Designing a minibinder against a Shewanella DUF1971 protein

The binder covers a surface of the Shewanella DUF1971 domain-containing protein made of strands, a short helix and nearby loops, where hydrophobic side chains mix with charged ones.

Target sequence: MSFVPKGYVKCKKTPVFSEQDMPAIYRERHFTRPGVYEQIHVIQGELMFFGYLDKLGEVNREVRLGANETAISHPGYWHSIKPLTPDTRFEIHFFIKPEGPVEQA

Starting binder, 76 residues: HEEDKYFNLSDPADREFFGGLSRSQRRSIARDIKRIFKRNKSMLRAYQEIMRVLKRKYGATRDEGNYFFTYLFIKF

The two are predicted to dock like this:
């Protein structure tokens, strides 16, 4: 899926990362949490997004992203990212569907 | 009670990673991770300390630590 569904709002974003200051989890195989969509947004340079069939499965999707391009990871999707150049800068935006107000209908 | 907001065991993936932990363990982990996020200005440093604490104090594997990190980062 290449779009965040209606009703989801950005709840968090990371700082802008380089290869040197990104937490290792993002270059390792991990999955997007239930109820969350992740948008990988490349600011400059080039980055590879890898999608996997499951935790131990084969790569089933490869997307190369340049400046101002994005990839979307849907809930439960196993993925990793790999900056391809030292000048690559990117950030990750997280979207959730807000819970309705408990005190308001 | 409030720590329970951070762990939803109705989802199969969450049951896989959290289901073997007691409520007390989950609360303790959430408290530790929240403190680490608060005292670190760098997300990389917070991540590294979280992974170290989860391994040393709770015996977490790397996969379990990564799962806790991604789970709680959004909530804190």
């Amino acid at each position: 899926m290449s779009f965040v569904p209606k009703g989801y709002v950005k709840c968090k974003k990371t700082p802008v990362f380089s290869e040197q200051d990104m937490p290792a989890i993002y270059r390792e195989r991990h999955f997007t949490r239930p109820g969350v969509y992740e948008q990988i947004h490349v600011i400059q340079g080039e980055l590879m997004f890898f999608g996997y069939l499951d935790k131990l499965g084969e790569v089933n999707r490869e997307v190369r992203l340049g400046a101002n391009e994005t990839a979307i990871s849907h809930p439960g999707y196993w993925h990793s990212i790999k900056p391809l150049t030292p000048d690559t800068r990117f950030e990750i935006h997280f979207f959730i569907k807000p819970e309705g107000p408990v005190e308001q209908a | 009670h409030e720590e329970d907001k951070y762990f939803n065991l109705s989802d199969p993936a969450d049951r896989e990673f959290f289901g073997g932990l007691s409520r007390s363990q989950r609360r303790s982990i959430a408290r530790d991770i929240k403190r680490i996020f608060k005292r670190n200005k760098s997300m990389l440093r917070a991540y590294q300390e979280i992974m170290r604490v989860l391994k040393r104090k709770y015996g977490a594997t790397r996969d379990e630590g990564n799962y806790f990190f991604t789970y709680l980062f959004i909530k804190f």

The binder's helix 4 lies against the target's short helix around Ile25, while helix 5 reaches from there to the target's loop residue Arg33 and strand residues Lys12 and Phe94. All structures and outcomes here are computed predictions, untested by experiment. Each design is built from the running best, initially the starting binder, and compared with it.

1. What does p.Phe76Leu do at the binder's C-terminus? Prediction: The design ranks worse. Phe76 makes a backbone hydrogen bond to target Lys12, whereas the leucine variant cannot be placed reliably on the target. Leucine could offer the same backbone bond, so the contacts do not explain the loss.

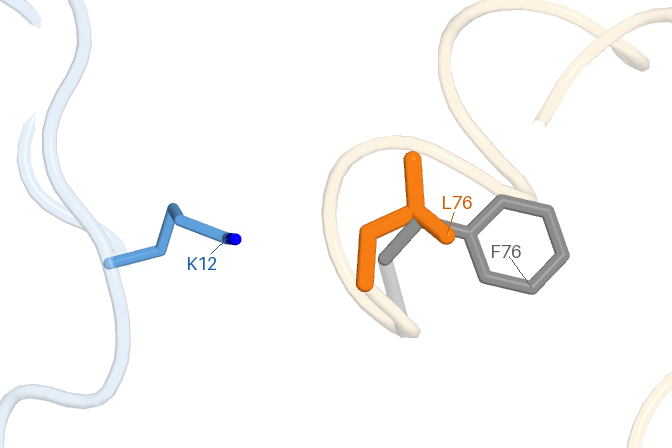
Binder p.Phe76Leu beside target Lys12, with the old side chain gray, the new one orange and the target's residues blue. The close-ups each come from a single predicted structure, whose polar contacts are dashed; the text counts only contacts that most of the models share.

2. How about p.Ile74Leu in helix 5, together with p.Phe76Asp? Prediction: This pair comes out behind. Ile74 rests against target Val36 and Phe94, and after the mutations the binding position is uncertain. Either altered branching at that hydrophobic patch or the extra charge at the terminus could be responsible.

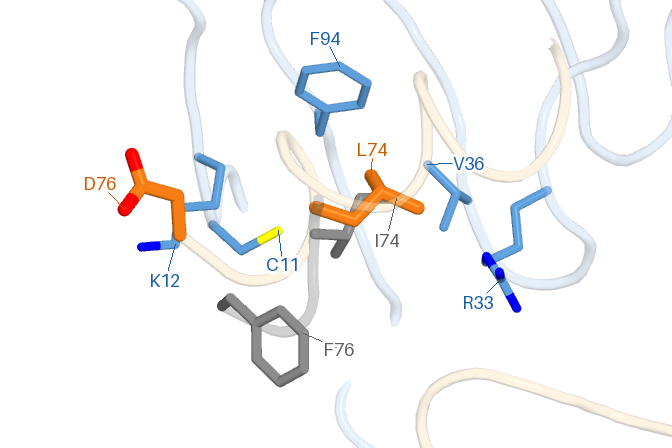
Binder p.Ile74Leu and p.Phe76Asp near target Lys12, Val36 and Phe94.

3. What follows from p.Tyr47Leu in helix 4? Prediction: A far weaker binder is expected. The tyrosine ring covers target Pro23, Ala24 and Ile25, and with leucine no dependable complex emerges. A flat ring may fit the start of this target helix better than a branched side chain.

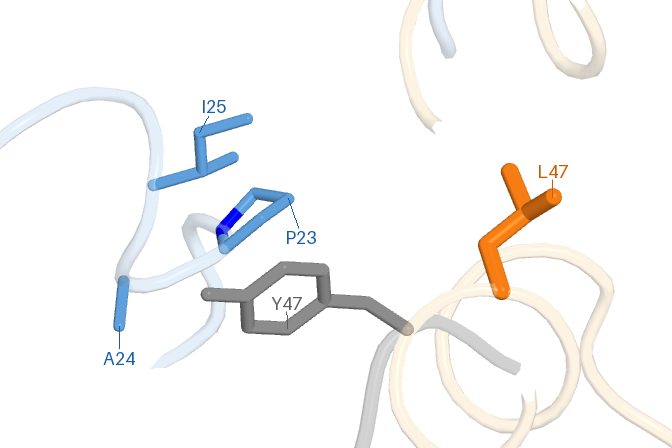
Binder p.Tyr47Leu facing target Pro23, Ala24 and Ile25.

4. And p.Tyr47His at the same position? Prediction: It ranks better and becomes the running best. His47 keeps target Pro23 and Ile25 but gives up Ala24. Elsewhere, binder Ala13 reaches target Pro34, and binder Phe76 loses its hydrogen bond to target Lys12. The smaller ring plausibly preserves flat packing while letting the binder settle differently.

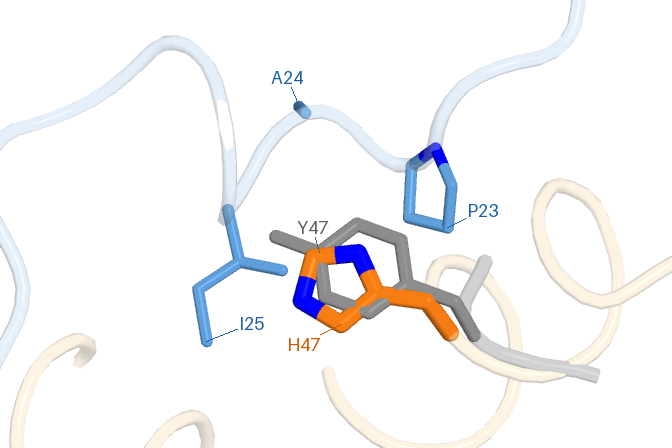
Binder p.Tyr47His beside target Pro23, Ala24 and Ile25.

5. With His47 in place, what is the effect of p.Ile74Tyr? Prediction: The design falls far behind. Where isoleucine meets target Val36 and Phe94, tyrosine leaves the binder without a well-defined position. Its rigid ring and hydroxyl may be too bulky or too polar for this patch.

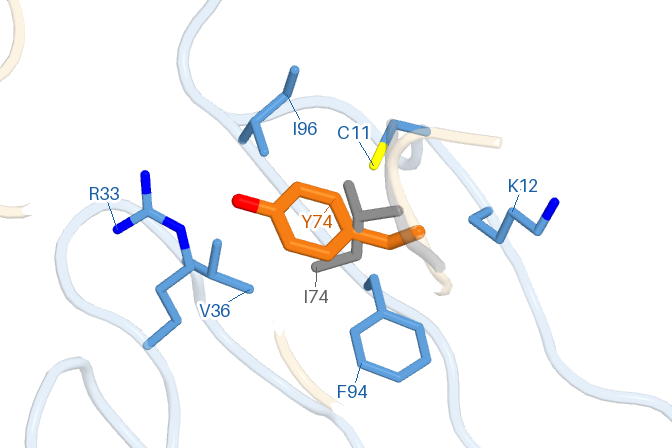
Binder p.Ile74Tyr among target Val36, Phe94 and Ile96.

6. What if helix 4 takes both p.Leu44Asn and p.His47Tyr? Prediction: The result ranks worse. Asn44 keeps leucine's contact with target Asp21 and adds Met22 and Pro23. Tyr47 regains target Ala24, and the terminal hydrogen bond returns. However, binder Asp11 and Ala13 leave target Pro34, and binder Met43 leaves target Pro15. These losses may outweigh the gains, though asparagine's own effect is unresolved.

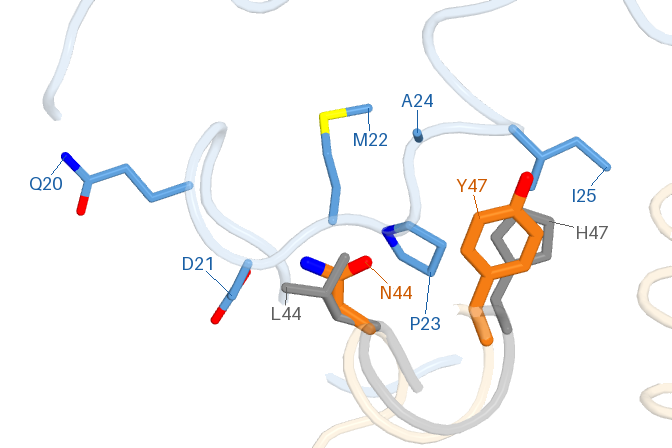
Binder p.Leu44Asn and p.His47Tyr along target residues Gln20 to Ile25.

7. How does helix 5 respond to p.Asp63Tyr? Prediction: Binding is expected to be much weaker. Asp63 forms a salt bridge with Lys55 in a target loop, and the tyrosine variant finds no convincing placement. Lost charge or added bulk could each account for that.

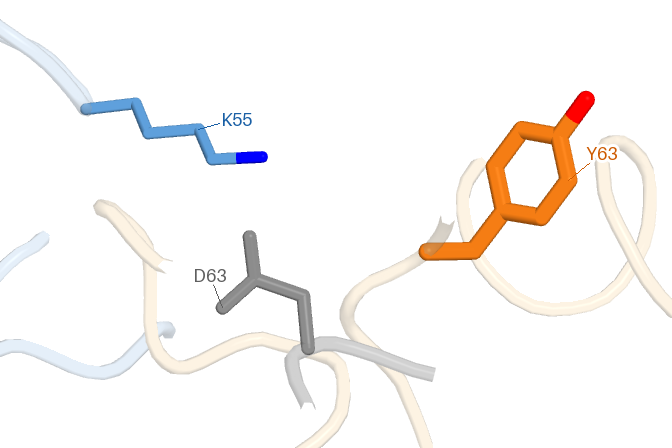
Binder p.Asp63Tyr, laid onto the earlier design's pose, near target Lys55.

8. What about a smaller, aliphatic replacement, p.Asp63Ile? Prediction: This too ranks far worse. Isoleucine cannot pair with target Lys55, and the complex is again uncertain. Since two differently shaped neutral residues fare alike, the missing negative charge is the likelier cause.

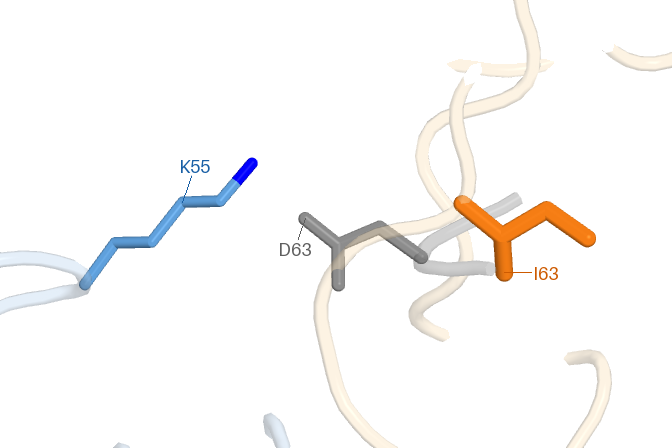
Binder p.Asp63Ile, superimposed on the earlier design's pose, near target Lys55.

9. What does adding a hydroxyl through p.Phe73Tyr do in helix 5? Prediction: The design comes out behind. Tyr73 still lies against target Lys12, Thr14 and Phe94, and adds a backbone hydrogen bond to Lys12. Binder Phe69 gains target Pro23, while binder Asp11 loses target Pro34. The contacts give no clear explanation, although partly burying a hydroxyl may be costly.

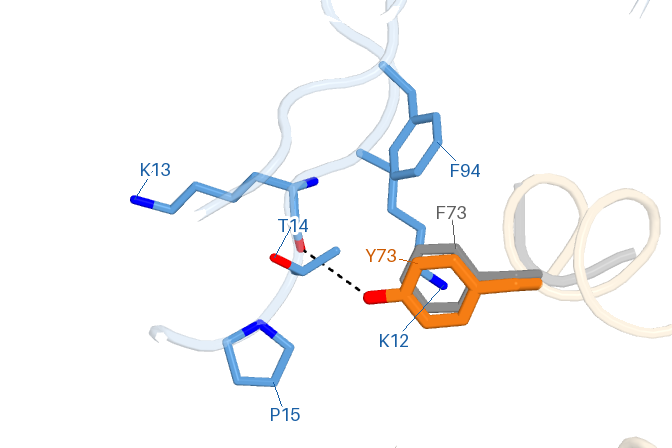
Binder p.Phe73Tyr with target Lys12, Thr14 and Phe94.

10. Where do p.Arg62Glu and p.Tyr71Gln, both in helix 5, leave the design? Prediction: It lands far behind the running best. Beforehand, Arg62 forms a salt bridge with target Glu28 and Tyr71 leans on target Arg33; afterwards, no trustworthy arrangement appears. Repulsion between the glutamates is plausible, but neither mutation is tested alone.

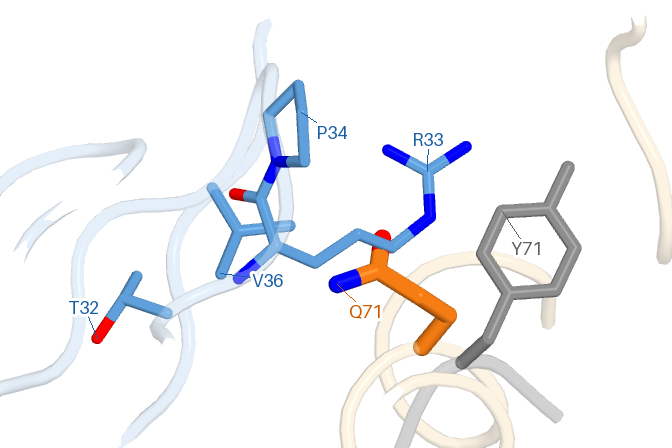
Binder p.Tyr71Gln, laid onto the earlier design's pose, near target Arg33, Pro34 and Val36.

11. What comes of p.Leu21Phe in a binder loop, combined with p.Tyr71Val? Prediction: A stronger binder is expected, and both mutations join the running best. Neither residue at position 21 touches the target consistently. Val71 retains the contact with target Arg33, which gains a backbone hydrogen bond with binder Tyr6. A ring at 71 thus seems dispensable, though either mutation could supply the gain.

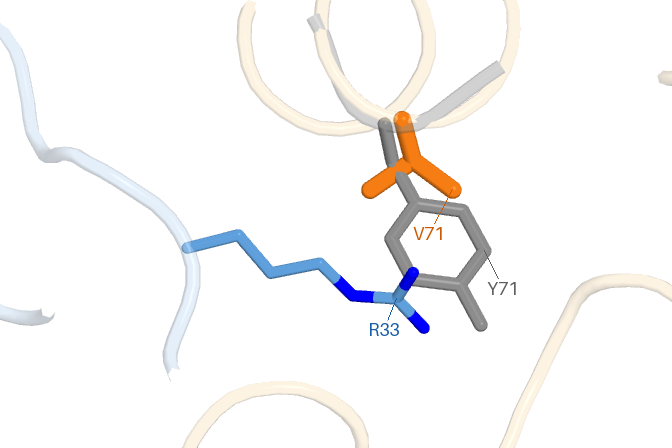
Binder p.Tyr71Val next to target Arg33.

12. How does the loop mutation p.Asp11Tyr fare? Prediction: It ranks about level, so the running best keeps Asp11. Both side chains sit against target Pro34, suggesting that this contact depends little on charge or size.

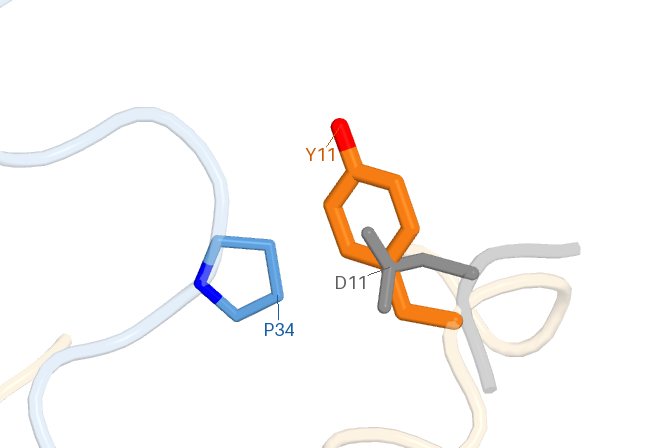
Binder p.Asp11Tyr next to target Pro34.

13. What happens when p.Ile74Met accompanies p.Phe76Leu? Prediction: The pair comes out ahead and is carried forward. Met74 holds the same target Val36 and Phe94, and position 76 only grazes target Lys12 before and after. Binder Asp63 gains target Trp78, while the bridge from binder Arg62 to target Glu28 disappears. Flexible methionine may fit the patch better, but Leu76 now sits in a different background from design 1, so the credit cannot be assigned.

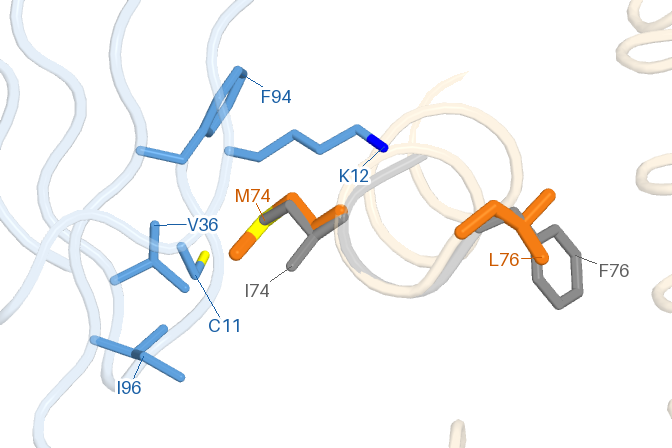
Binder p.Ile74Met and p.Phe76Leu near target Lys12, Val36 and Phe94.

14. What does p.Lys75Ala do at the end of helix 5? Prediction: It ranks better and becomes the running best. Lys75 just brushes target Arg33, and alanine makes no lasting contact. Removing a positive charge near arginine may ease repulsion, or alanine may steady the helix; no new contact explains the gain.

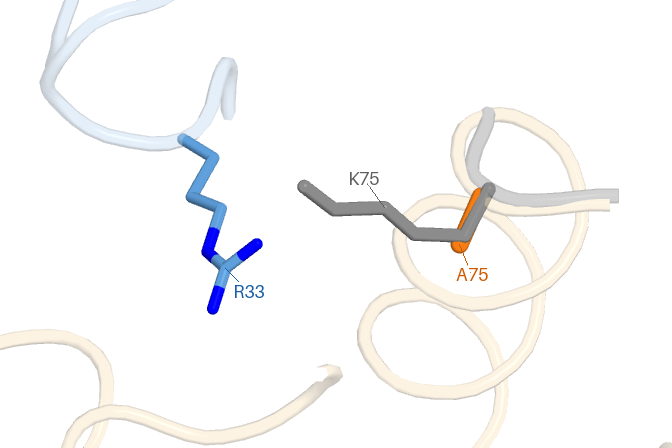
Binder p.Lys75Ala near target Arg33.

15. In this background, what is the effect of p.His47Leu? Prediction: The design ranks far worse. His47 by now touches target Pro23, Ala24 and Ile25, and with leucine the binder's placement becomes unreliable. This echoes design 3 and supports a preference for a ring here.

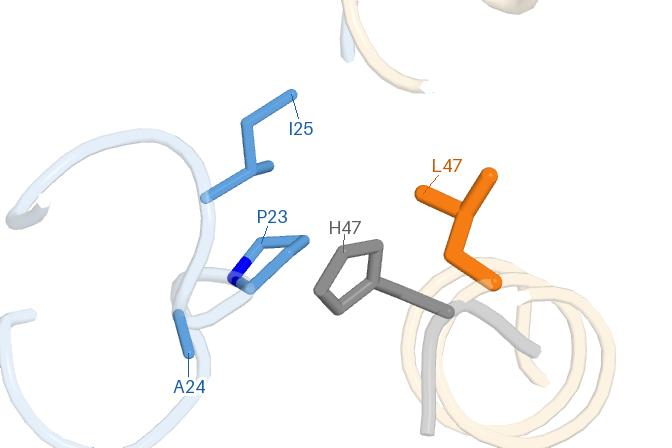
Binder p.His47Leu, superimposed on the earlier design's pose, facing target Pro23, Ala24 and Ile25.

16. What about p.Asn8Asp in a binder loop, together with p.His47Tyr? Prediction: This is expected to be a far weaker binder. Asn8 skims target Arg33, while Asp8 has no stable contact. Tyr47 meets the same target residues as histidine, yet binder Phe17 and Asp63 both lose target Trp78. The larger ring may shift the binder, although the new charge could also contribute.

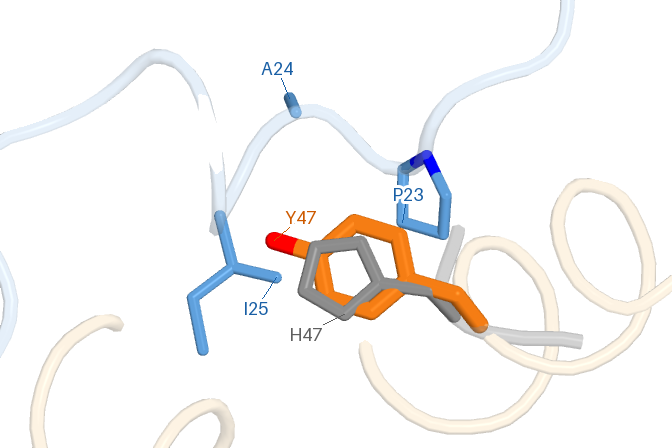
Binder p.His47Tyr facing target Pro23, Ala24 and Ile25.

The overall best is design 14, carrying p.Leu21Phe, p.Tyr47His, p.Tyr71Val, p.Ile74Met, p.Lys75Ala and p.Phe76Leu. It ranks far better than the start, and its interface is predicted with confidence.

Final sequence: HEEDKYFNLSDPADREFFGGFSRSQRRSIARDIKRIFKRNKSMLRAHQEIMRVLKRKYGATRDEGNYFFTVLFMAL

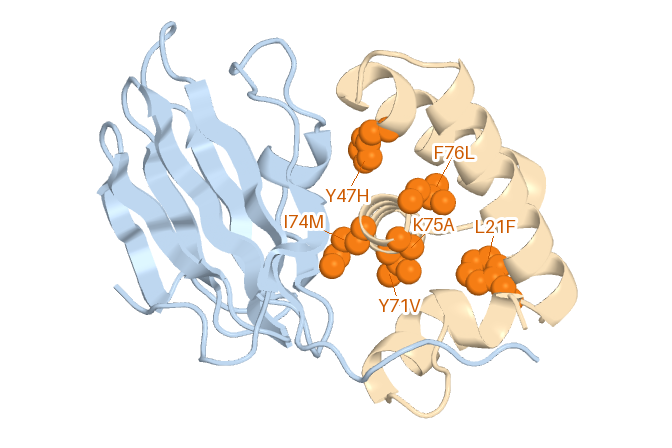
The whole final complex, with the target pale blue, the binder pale orange and side chains that differ from the start as orange spheres.

What, then, does this target want from a binder? The predictions favor a compact ring at binder position 47 against target Pro23 and Ile25, with histidine ahead of tyrosine and leucine far behind. They favor aspartate at 63, opposite target Lys55. Near target Phe94 they favor nonpolar side chains: phenylalanine at 73, and methionine (tested only alongside Leu76) or isoleucine at 74.

Around target Arg33, the best model keeps a salt bridge from binder Asp14 and packing from binder Tyr67, though neither is varied. Valine suffices at 71 in the company of Phe21, alanine is preferred to lysine at 75, and position 11 accepts aspartate or tyrosine. The predictions argue against hydrophobic replacements at 63, tyrosine at 73 or 74, and glutamate at 62 combined with glutamine at 71.